Nanobody design against a copper-binding protein from Hydrogenophaga

Target sequence: MNRCPTPGQRLRRITLAALALASVTLWPAAQAQTLHRMFPGKALRGTLVVLQPPVITMDGVQNRLAPGSRIRATNNLMVLSGTVVGQELTVNYVLTPDGQVHDVWILTDIEAAEKRPRAADLSN

Starting nanobody: QVQLVESGGGSVQAGGSLRLSCAASGRTISTYRMAWFRQAPGKERENVAVIFSKGGGTYYAESVKGRFTISRDNAKNTVYLQMNSLKPEDTAVYYCAAVGGTYGGAGPYNPYAYWGQGTQVTVSS

Predicted complex (target, then binder):
């Protein structure tokens, strides 16, 4: 029970690790590890593929990114659609009134675990 | 304000089961995303399970899939974590948390606004 590591070694490790985590990694780690965004209730689930911007598929159905559309990465920063051409992205998204894709969020694994309807589910 | 109080922690032999409870007060939690986290000595706090608002389903960390089950009872304003087939590596302080995230856009990254004080779970071999 009293066979702990030397006090100096334990204290130095704890102190250094705490300072390093607090000062250096808080911004990027906090953004990446703990972001749990709330999405509009009307947002749909889909699999997005950007073909040639603004042309896309959503769940294999051709559509377009609307003028002024925004794609946000898992860290909630904007992504240029041209940088993700050809990738299959699991997203939540909102349509314009005329049916084009406007708001798009690329999901983390935790966010993707939330059940949401896909566009095809609404036709039923 | 939402206040979260965990209970049900304790000591158990490997292979045993425990059920943790997280009683919420102050506001109803039916519209909140709720989660369990744990922190073992010398390790970073990790997400264990998430339960989304009504109809949204659940998420589990790979290390606990098939053994742990998160559930909620909105009538009792309570979230549960059923832990089966416990292993010594499950030894940790378990925390209940409620999400207050960024709605639909850019904002501060503060995903869990409310935390309990934690409950100790010890699994001996």
């Amino acid at each position: 029970m009293n066979r702990c590591p030397t006090p100096g070694q334990r204290l130095r490790r704890i102190t250094l690790a705490a300072l390093a985590l607090a000062s250096v990694t808080l911004w990027p780690a906090a953004q990446a590890q703990t972001l749990h965004r709330m999405f509009p209730g009307k947002a749909l689930r889909g699999t997005l593929v950007v073909l040639q911007p603004p042309v896309i598929t959503m769940d294999g159905v051709q559509n377009r990114l609307a003028p002024g559309s925004r794609i946000r990465a898992t860290n909630n920063l904007m992504v240029l659609s041209g940088t993700v051409v050809g990738q299959e992205l699991t997203v939540n998204y909102v349509l314009t009134p005329d049916g084009q894709v406007h708001d798009v969020w690329i999901l983390t694994d935790i966010e993707a675990a939330e059940k949401r309807p896909r566009a095809a589910d609404l036709s039923n | 304000q939402v206040q979260l109080v965990e209970s049900g922690g304790g000591s158990v032999q490997a292979g045993g089961s425990l059920r943790l409870s997280c009683a919420a007060s102050g506001r109803t939690i039916s519209t909140y995303r709720m989660a369990w986290f744990r922190q073992a000595p010398g390790k970073e706090r990790e997400n264990v399970a998430v339960i989304f608002s009504k109809g949204g389903g659940t998420y589990y960390a790979e290390s606990v899939k098939g053994r742990f089950t998160i559930s909620r009872d909105n009538a009792k304003n309570t979230v549960y974590l059923q832990m089966n087939s416990l292993k010594p590596e499950d030894t940790a302080v378990y925390y209940c948390a409620a999400v207050g995230g960024t709605y639909g856009g850019a904002g501060p990254y503060n995903p869990y606004a409310y935390w309990g004080q934690g409950t100790q779970v010890t699994v001996s071999s």

The site has two main parts. The binder's Arg33 and CDR3 meet the target's Leu35–Pro40 loop and nearby Asn75 and Asn76, while CDR2 lies against the target's Asp109–Lys115, a short helix and the loop after it. Numbering is sequential along each chain, with no antibody scheme. All structures and binding effects here are computed, not measured. Each mutant is compared with the reference, the best design up to that point.

Mutant 1. Tryptophan in place of CDR2's Tyr59 is predicted to make a tighter binder than the starting design. Tyrosine rests against the target's Asp109, Ile110 and Ala113. Tryptophan gives up Ala113 but adds a hydrogen bond to Asp109, and its broad ring with an NH donor plausibly suits this pairing of acidic and nonpolar residues. Trp59 is carried forward.

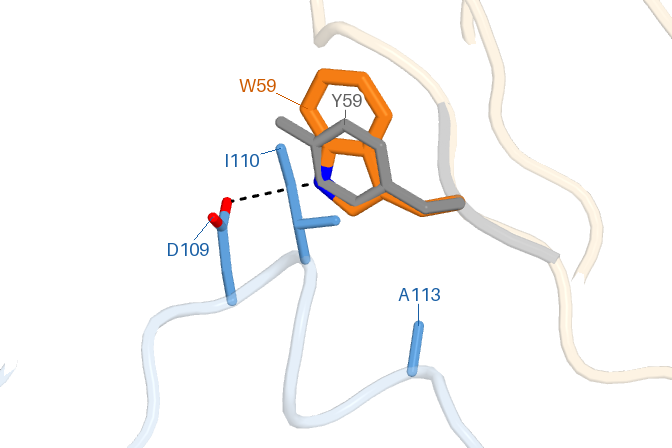
Tryptophan in place of Tyr59 near target Asp109, Ile110 and Ala113, with the old side chain gray, the new one orange and target residues blue. In every panel, a dashed line is a polar contact in that particular model; the discussion ignores those that don't recur across predictions.

Mutant 2. Glycine in place of CDR3's Ala106: predicted binding goes down. Alanine has no consistent target contact, and glycine only brushes the target's Arg72 and Asn76. The binder shifts, and its Asn110 loses a backbone hydrogen bond with the target's His36, perhaps because glycine loosens the loop. Ala106 stays.

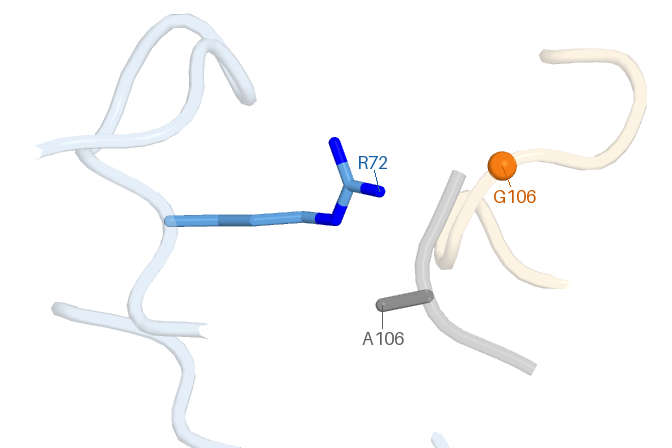
Glycine in place of Ala106 near target Arg72, with the old binder laid onto the new pose.

Mutant 3. Leucine in place of CDR3's Asn110 shifts modelled binding very unfavorably. Both residues form a backbone hydrogen bond with the target's His36 and lie against its Met38, so the contacts do not explain the loss. The reference is unchanged.

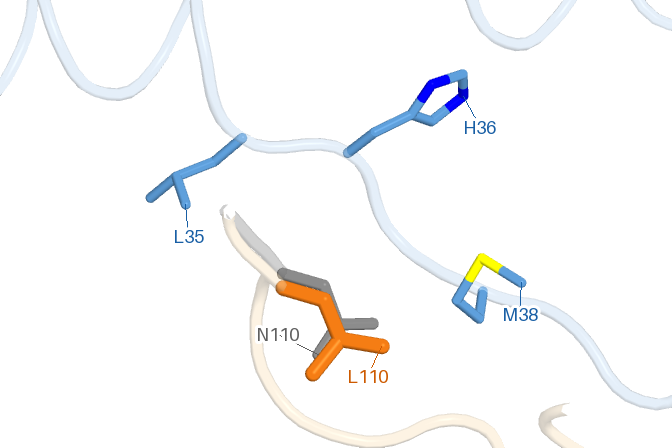
Leucine in place of Asn110, with target Leu35, His36 and Met38.

Mutant 4. With lysine in place of CDR2's Gly57, predicted affinity comes out far behind the reference. Glycine grazes the target's Ala113 and Lys115, and the mutant has no reliable binding pose. There may be no room for a side chain here, or the loop may need a backbone shape that favors glycine. Gly57 stays.

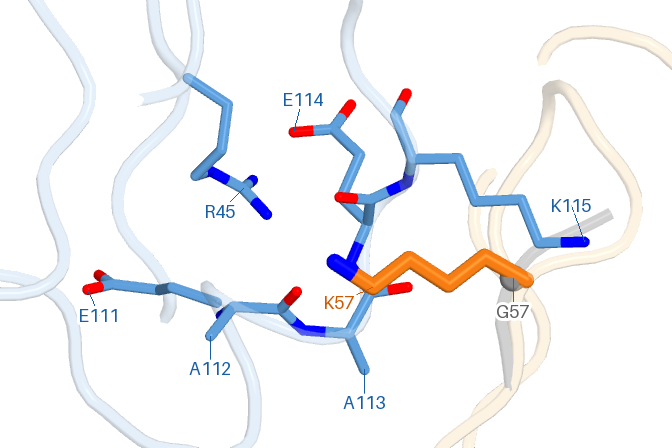
Lysine in place of Gly57, laid onto the earlier pose near target Ala113, Glu114 and Lys115.

Mutant 5. I expect isoleucine in place of CDR3's Gly107 to weaken binding. Glycine lightly touches the target's Arg37 and Met38, and isoleucine keeps only the faint Met38 contact. The branched side chain gains no real packing and may restrict the loop. It is dropped.

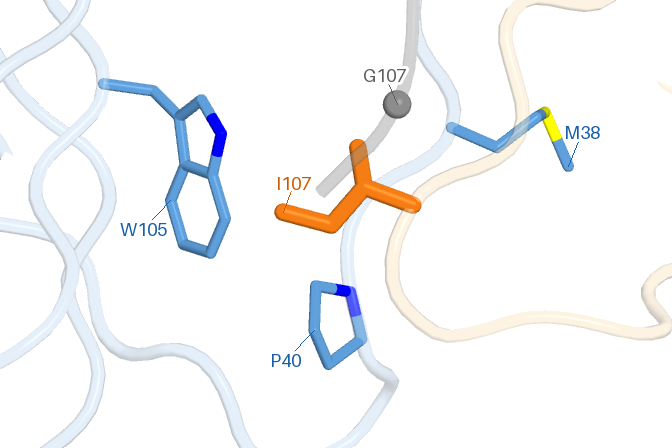
Isoleucine in place of Gly107 near target Met38, Pro40 and Trp105, with the old binder laid onto the new pose.

Mutant 6. Methionine in place of CDR2's Phe52 is predicted to make a much looser binder. The phenyl ring covers Ile110, Ala113 and Glu114 on the target, whereas the mutant cannot be placed with confidence. Methionine is also nonpolar, which suggests that the ring's flat, rigid shape matters. Phe52 stays.

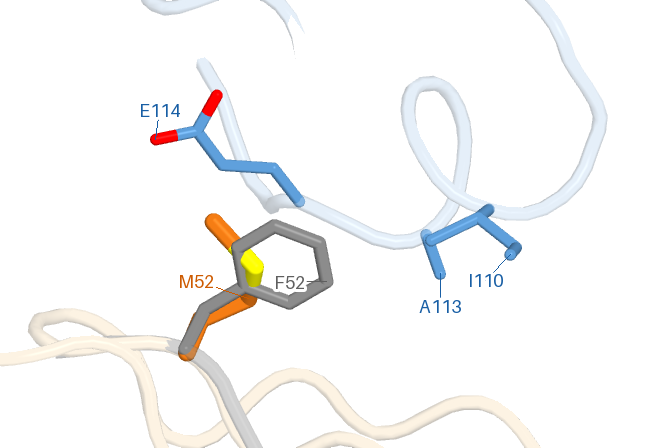
Methionine in place of Phe52, laid onto the earlier pose near target Ile110, Ala113 and Glu114.

Mutant 7. Alanine in place of CDR1's Arg33: computed binding falls sharply. Arginine hydrogen-bonds to the target's His36 and the backbone of Arg37 in the starting design, though in the reference it only skims those residues and Met38. The mutant's pose is uncertain. Such light contacts hardly explain the drop, but arginine's reach and hydrogen-bond donors may be needed. Arg33 stays.

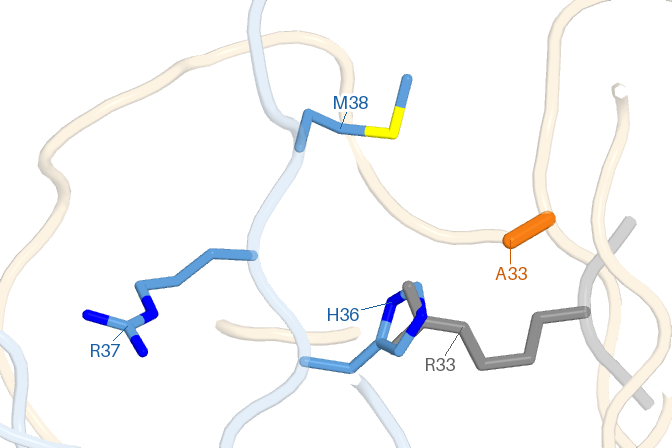
Alanine in place of Arg33, with target His36, Arg37 and Met38.

Mutant 8. Phenylalanine in place of the binder's Gly57 moves predicted binding strongly for the worse. Glycine's light touch on the target's Ala113 and Lys115 gives way to an unresolved pose. An uncharged ring fares like lysine, so charge alone is unlikely to be the problem. The replacement is dropped.

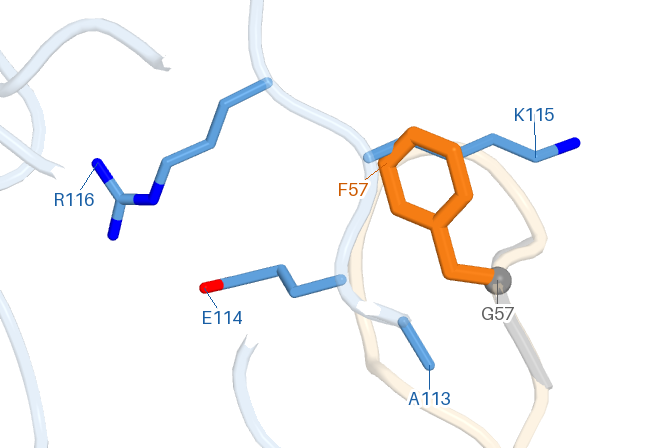
Phenylalanine in place of Gly57, laid onto the earlier pose near target Ala113, Glu114, Lys115 and Arg116.

Mutant 9. With tyrosine in place of the binder's Gly57, modelled affinity also trails far behind. Again no dependable pose emerges, so a hydroxyl offers no rescue. All three side chains are large, leaving both crowding and backbone shape as possible causes. Gly57 stays.

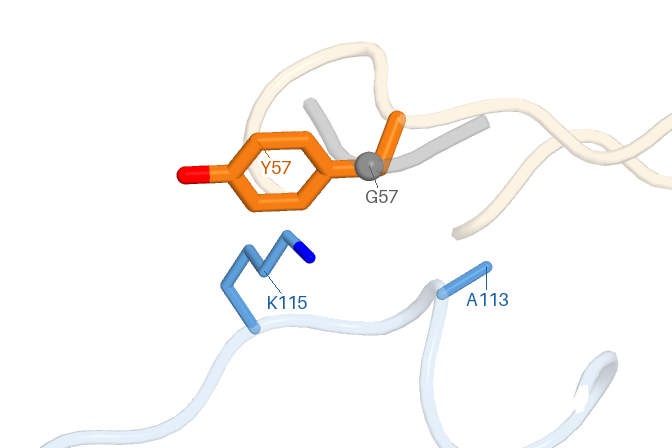
Tyrosine in place of Gly57, with target Ala113 and Lys115.

Mutant 10. I predict that phenylalanine in place of CDR3's Tyr103 weakens binding. Tyrosine has no lasting target contact in the reference. Phenylalanine grazes the target's Met38, and the binder's Tyr109 gains a hydrogen bond to the backbone of the target's Asn75. These gains do not account for the cost of removing the hydroxyl. Tyr103 stays.

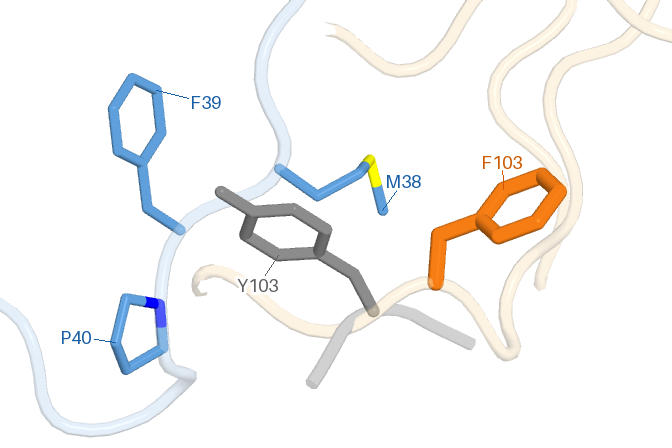
Phenylalanine in place of Tyr103, with target Met38, Phe39 and Pro40.

Mutant 11. Tyrosine in place of CDR2's Gly56 is expected to make a looser binder. A faint contact with the target's Lys115 becomes a backbone hydrogen bond, but the binder moves and its Asn110 loses the backbone bond with the target's His36. The gain at one end of the site seems to cost more at the other. Gly56 stays.

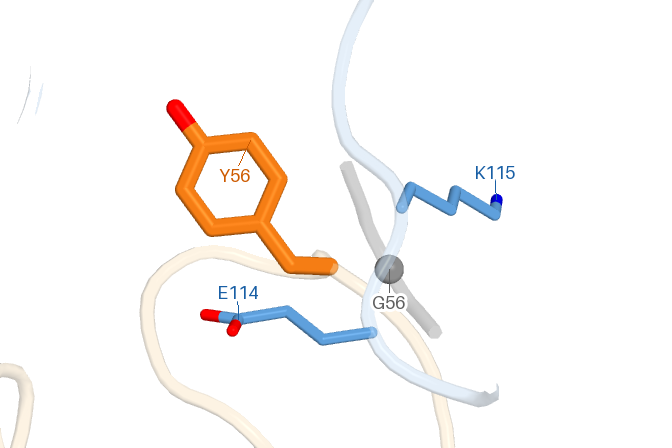
Tyrosine in place of Gly56, with target Glu114 and Lys115.

Mutant 12. Tyrosine in place of the binder's Asn110: predicted binding declines. The backbone bond to the target's His36 and the packing against Met38 both persist, but the pose shifts, possibly to accommodate the larger ring. The reference is unchanged.

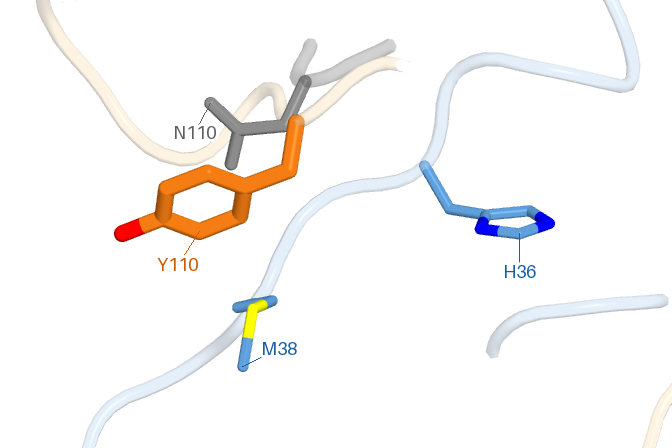
Tyrosine in place of Asn110 near target His36 and Met38, with the old binder laid onto the new pose.

Mutant 13. Glycine in place of the binder's Phe52 shifts computed binding far downward. It removes the ring that covers the target's Ile110, Ala113 and Glu114, and no trustworthy pose remains. Together with the methionine result, this points to the ring as an anchor. Phe52 stays.

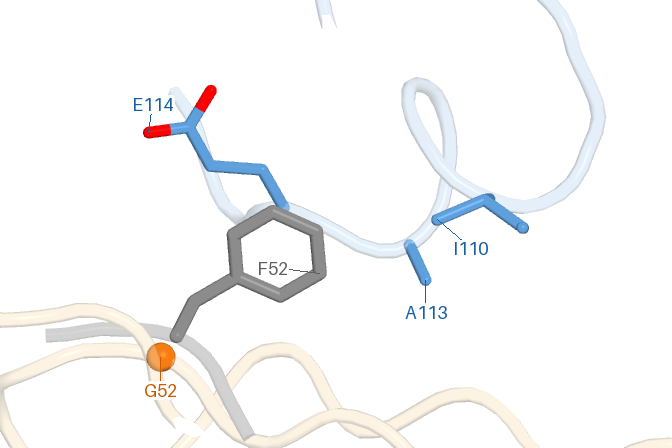
Glycine in place of Phe52, laid onto the earlier pose near target Ile110, Ala113 and Glu114.

Mutant 14. With threonine in place of CDR3's Pro108, predicted affinity comes out ahead. Proline brushes the target's Arg37 and Asn76, and threonine adds equally light contacts with His36 and Met38. The firmer gains are elsewhere: the binder's Val99 now packs against the target's His36, and its Pro111 backbone hydrogen-bonds to that residue. Removing proline's constraint may let CDR3 settle closer. Thr108 joins Trp59 in the reference.

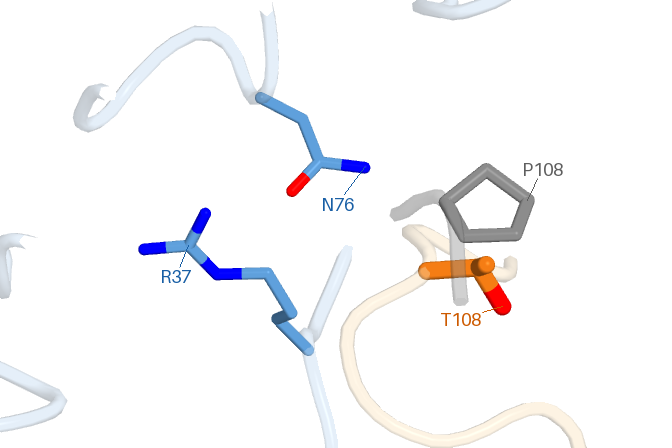
Threonine in place of Pro108, with target Arg37 and Asn76.

Mutant 15. I expect histidine in place of the binder's Asn110 to strengthen binding. Its own backbone bonds to the target's His36 persist while other contacts rearrange. The binder's Ala106 and Gly107 gain backbone hydrogen bonds to the target's Met38 and Trp105, respectively, and its Tyr109 meets the target's Thr74. The Trp59–Asp109 and Pro111–His36 bonds are lost, as is the binder's Tyr112 contact with the target's Thr34. A compact polar side chain may seat the loop better than leucine or tyrosine, though those were tried without Thr108. His110 is carried forward.

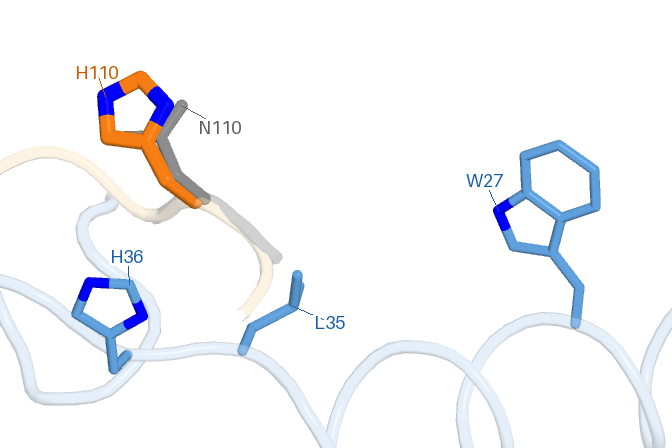
Histidine in place of Asn110, with target Trp27, Leu35 and His36.

Mutant 16. Aspartate in place of CDR3's Gly100 is predicted to make a tighter binder. Both residues only graze the target's Met38, but the binder's Arg33 now packs against Met38 and its Gly55 backbone hydrogen-bonds to the target's Lys115. Aspartate forms no salt bridge with the target, so the benefit is probably indirect. Asp100 is kept.

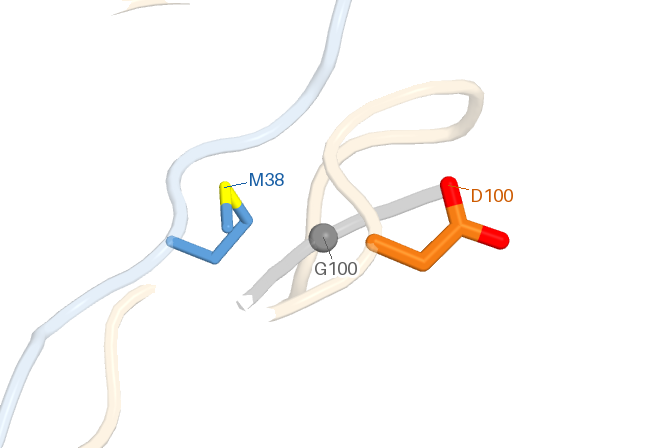
Aspartate in place of Gly100, with target Met38.

The best design carries Trp59, Asp100, Thr108 and His110. Its modelled interface is confident, and its predicted binding is far better than that of the starting nanobody.

Final nanobody: QVQLVESGGGSVQAGGSLRLSCAASGRTISTYRMAWFRQAPGKERENVAVIFSKGGGTWYAESVKGRFTISRDNAKNTVYLQMNSLKPEDTAVYYCAAVDGTYGGAGTYHPYAYWGQGTQVTVSS

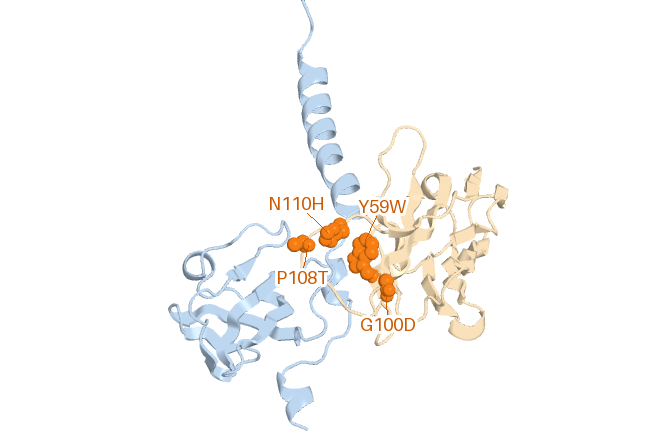
The final complex, with the target pale blue, the binder pale orange and side chains that differ from the start as orange spheres.

On the target's helix, the predictions favor aromatic cover: the binder's Phe52 over Ile110, Ala113 and Glu114, and its Trp59 over Asp109 and Ile110. Along the target's His36–Phe39, they favor backbone hydrogen bonds from binder residues 105–107 and 110, with Arg33 reaching the target's Arg37 and Met38. The binder's Tyr109 spans the target's Leu35–Arg37 and Thr74–Asn76, and framework residues Phe37, Glu44 and Arg45 meet the target's helix at Ala30–Thr34, though none of these four was varied.

Within CDR3, the predictions prefer aspartate at 100, threonine over proline at 108 and a compact polar residue, best of all histidine, at 110. All three seem to act through the seating of the loop. They argue against large side chains at the binder's Gly56, Gly107 and especially Gly57, against leucine or tyrosine at 110, and against giving up Arg33, the Phe52 ring, the Tyr103 hydroxyl or the Ala106 methyl.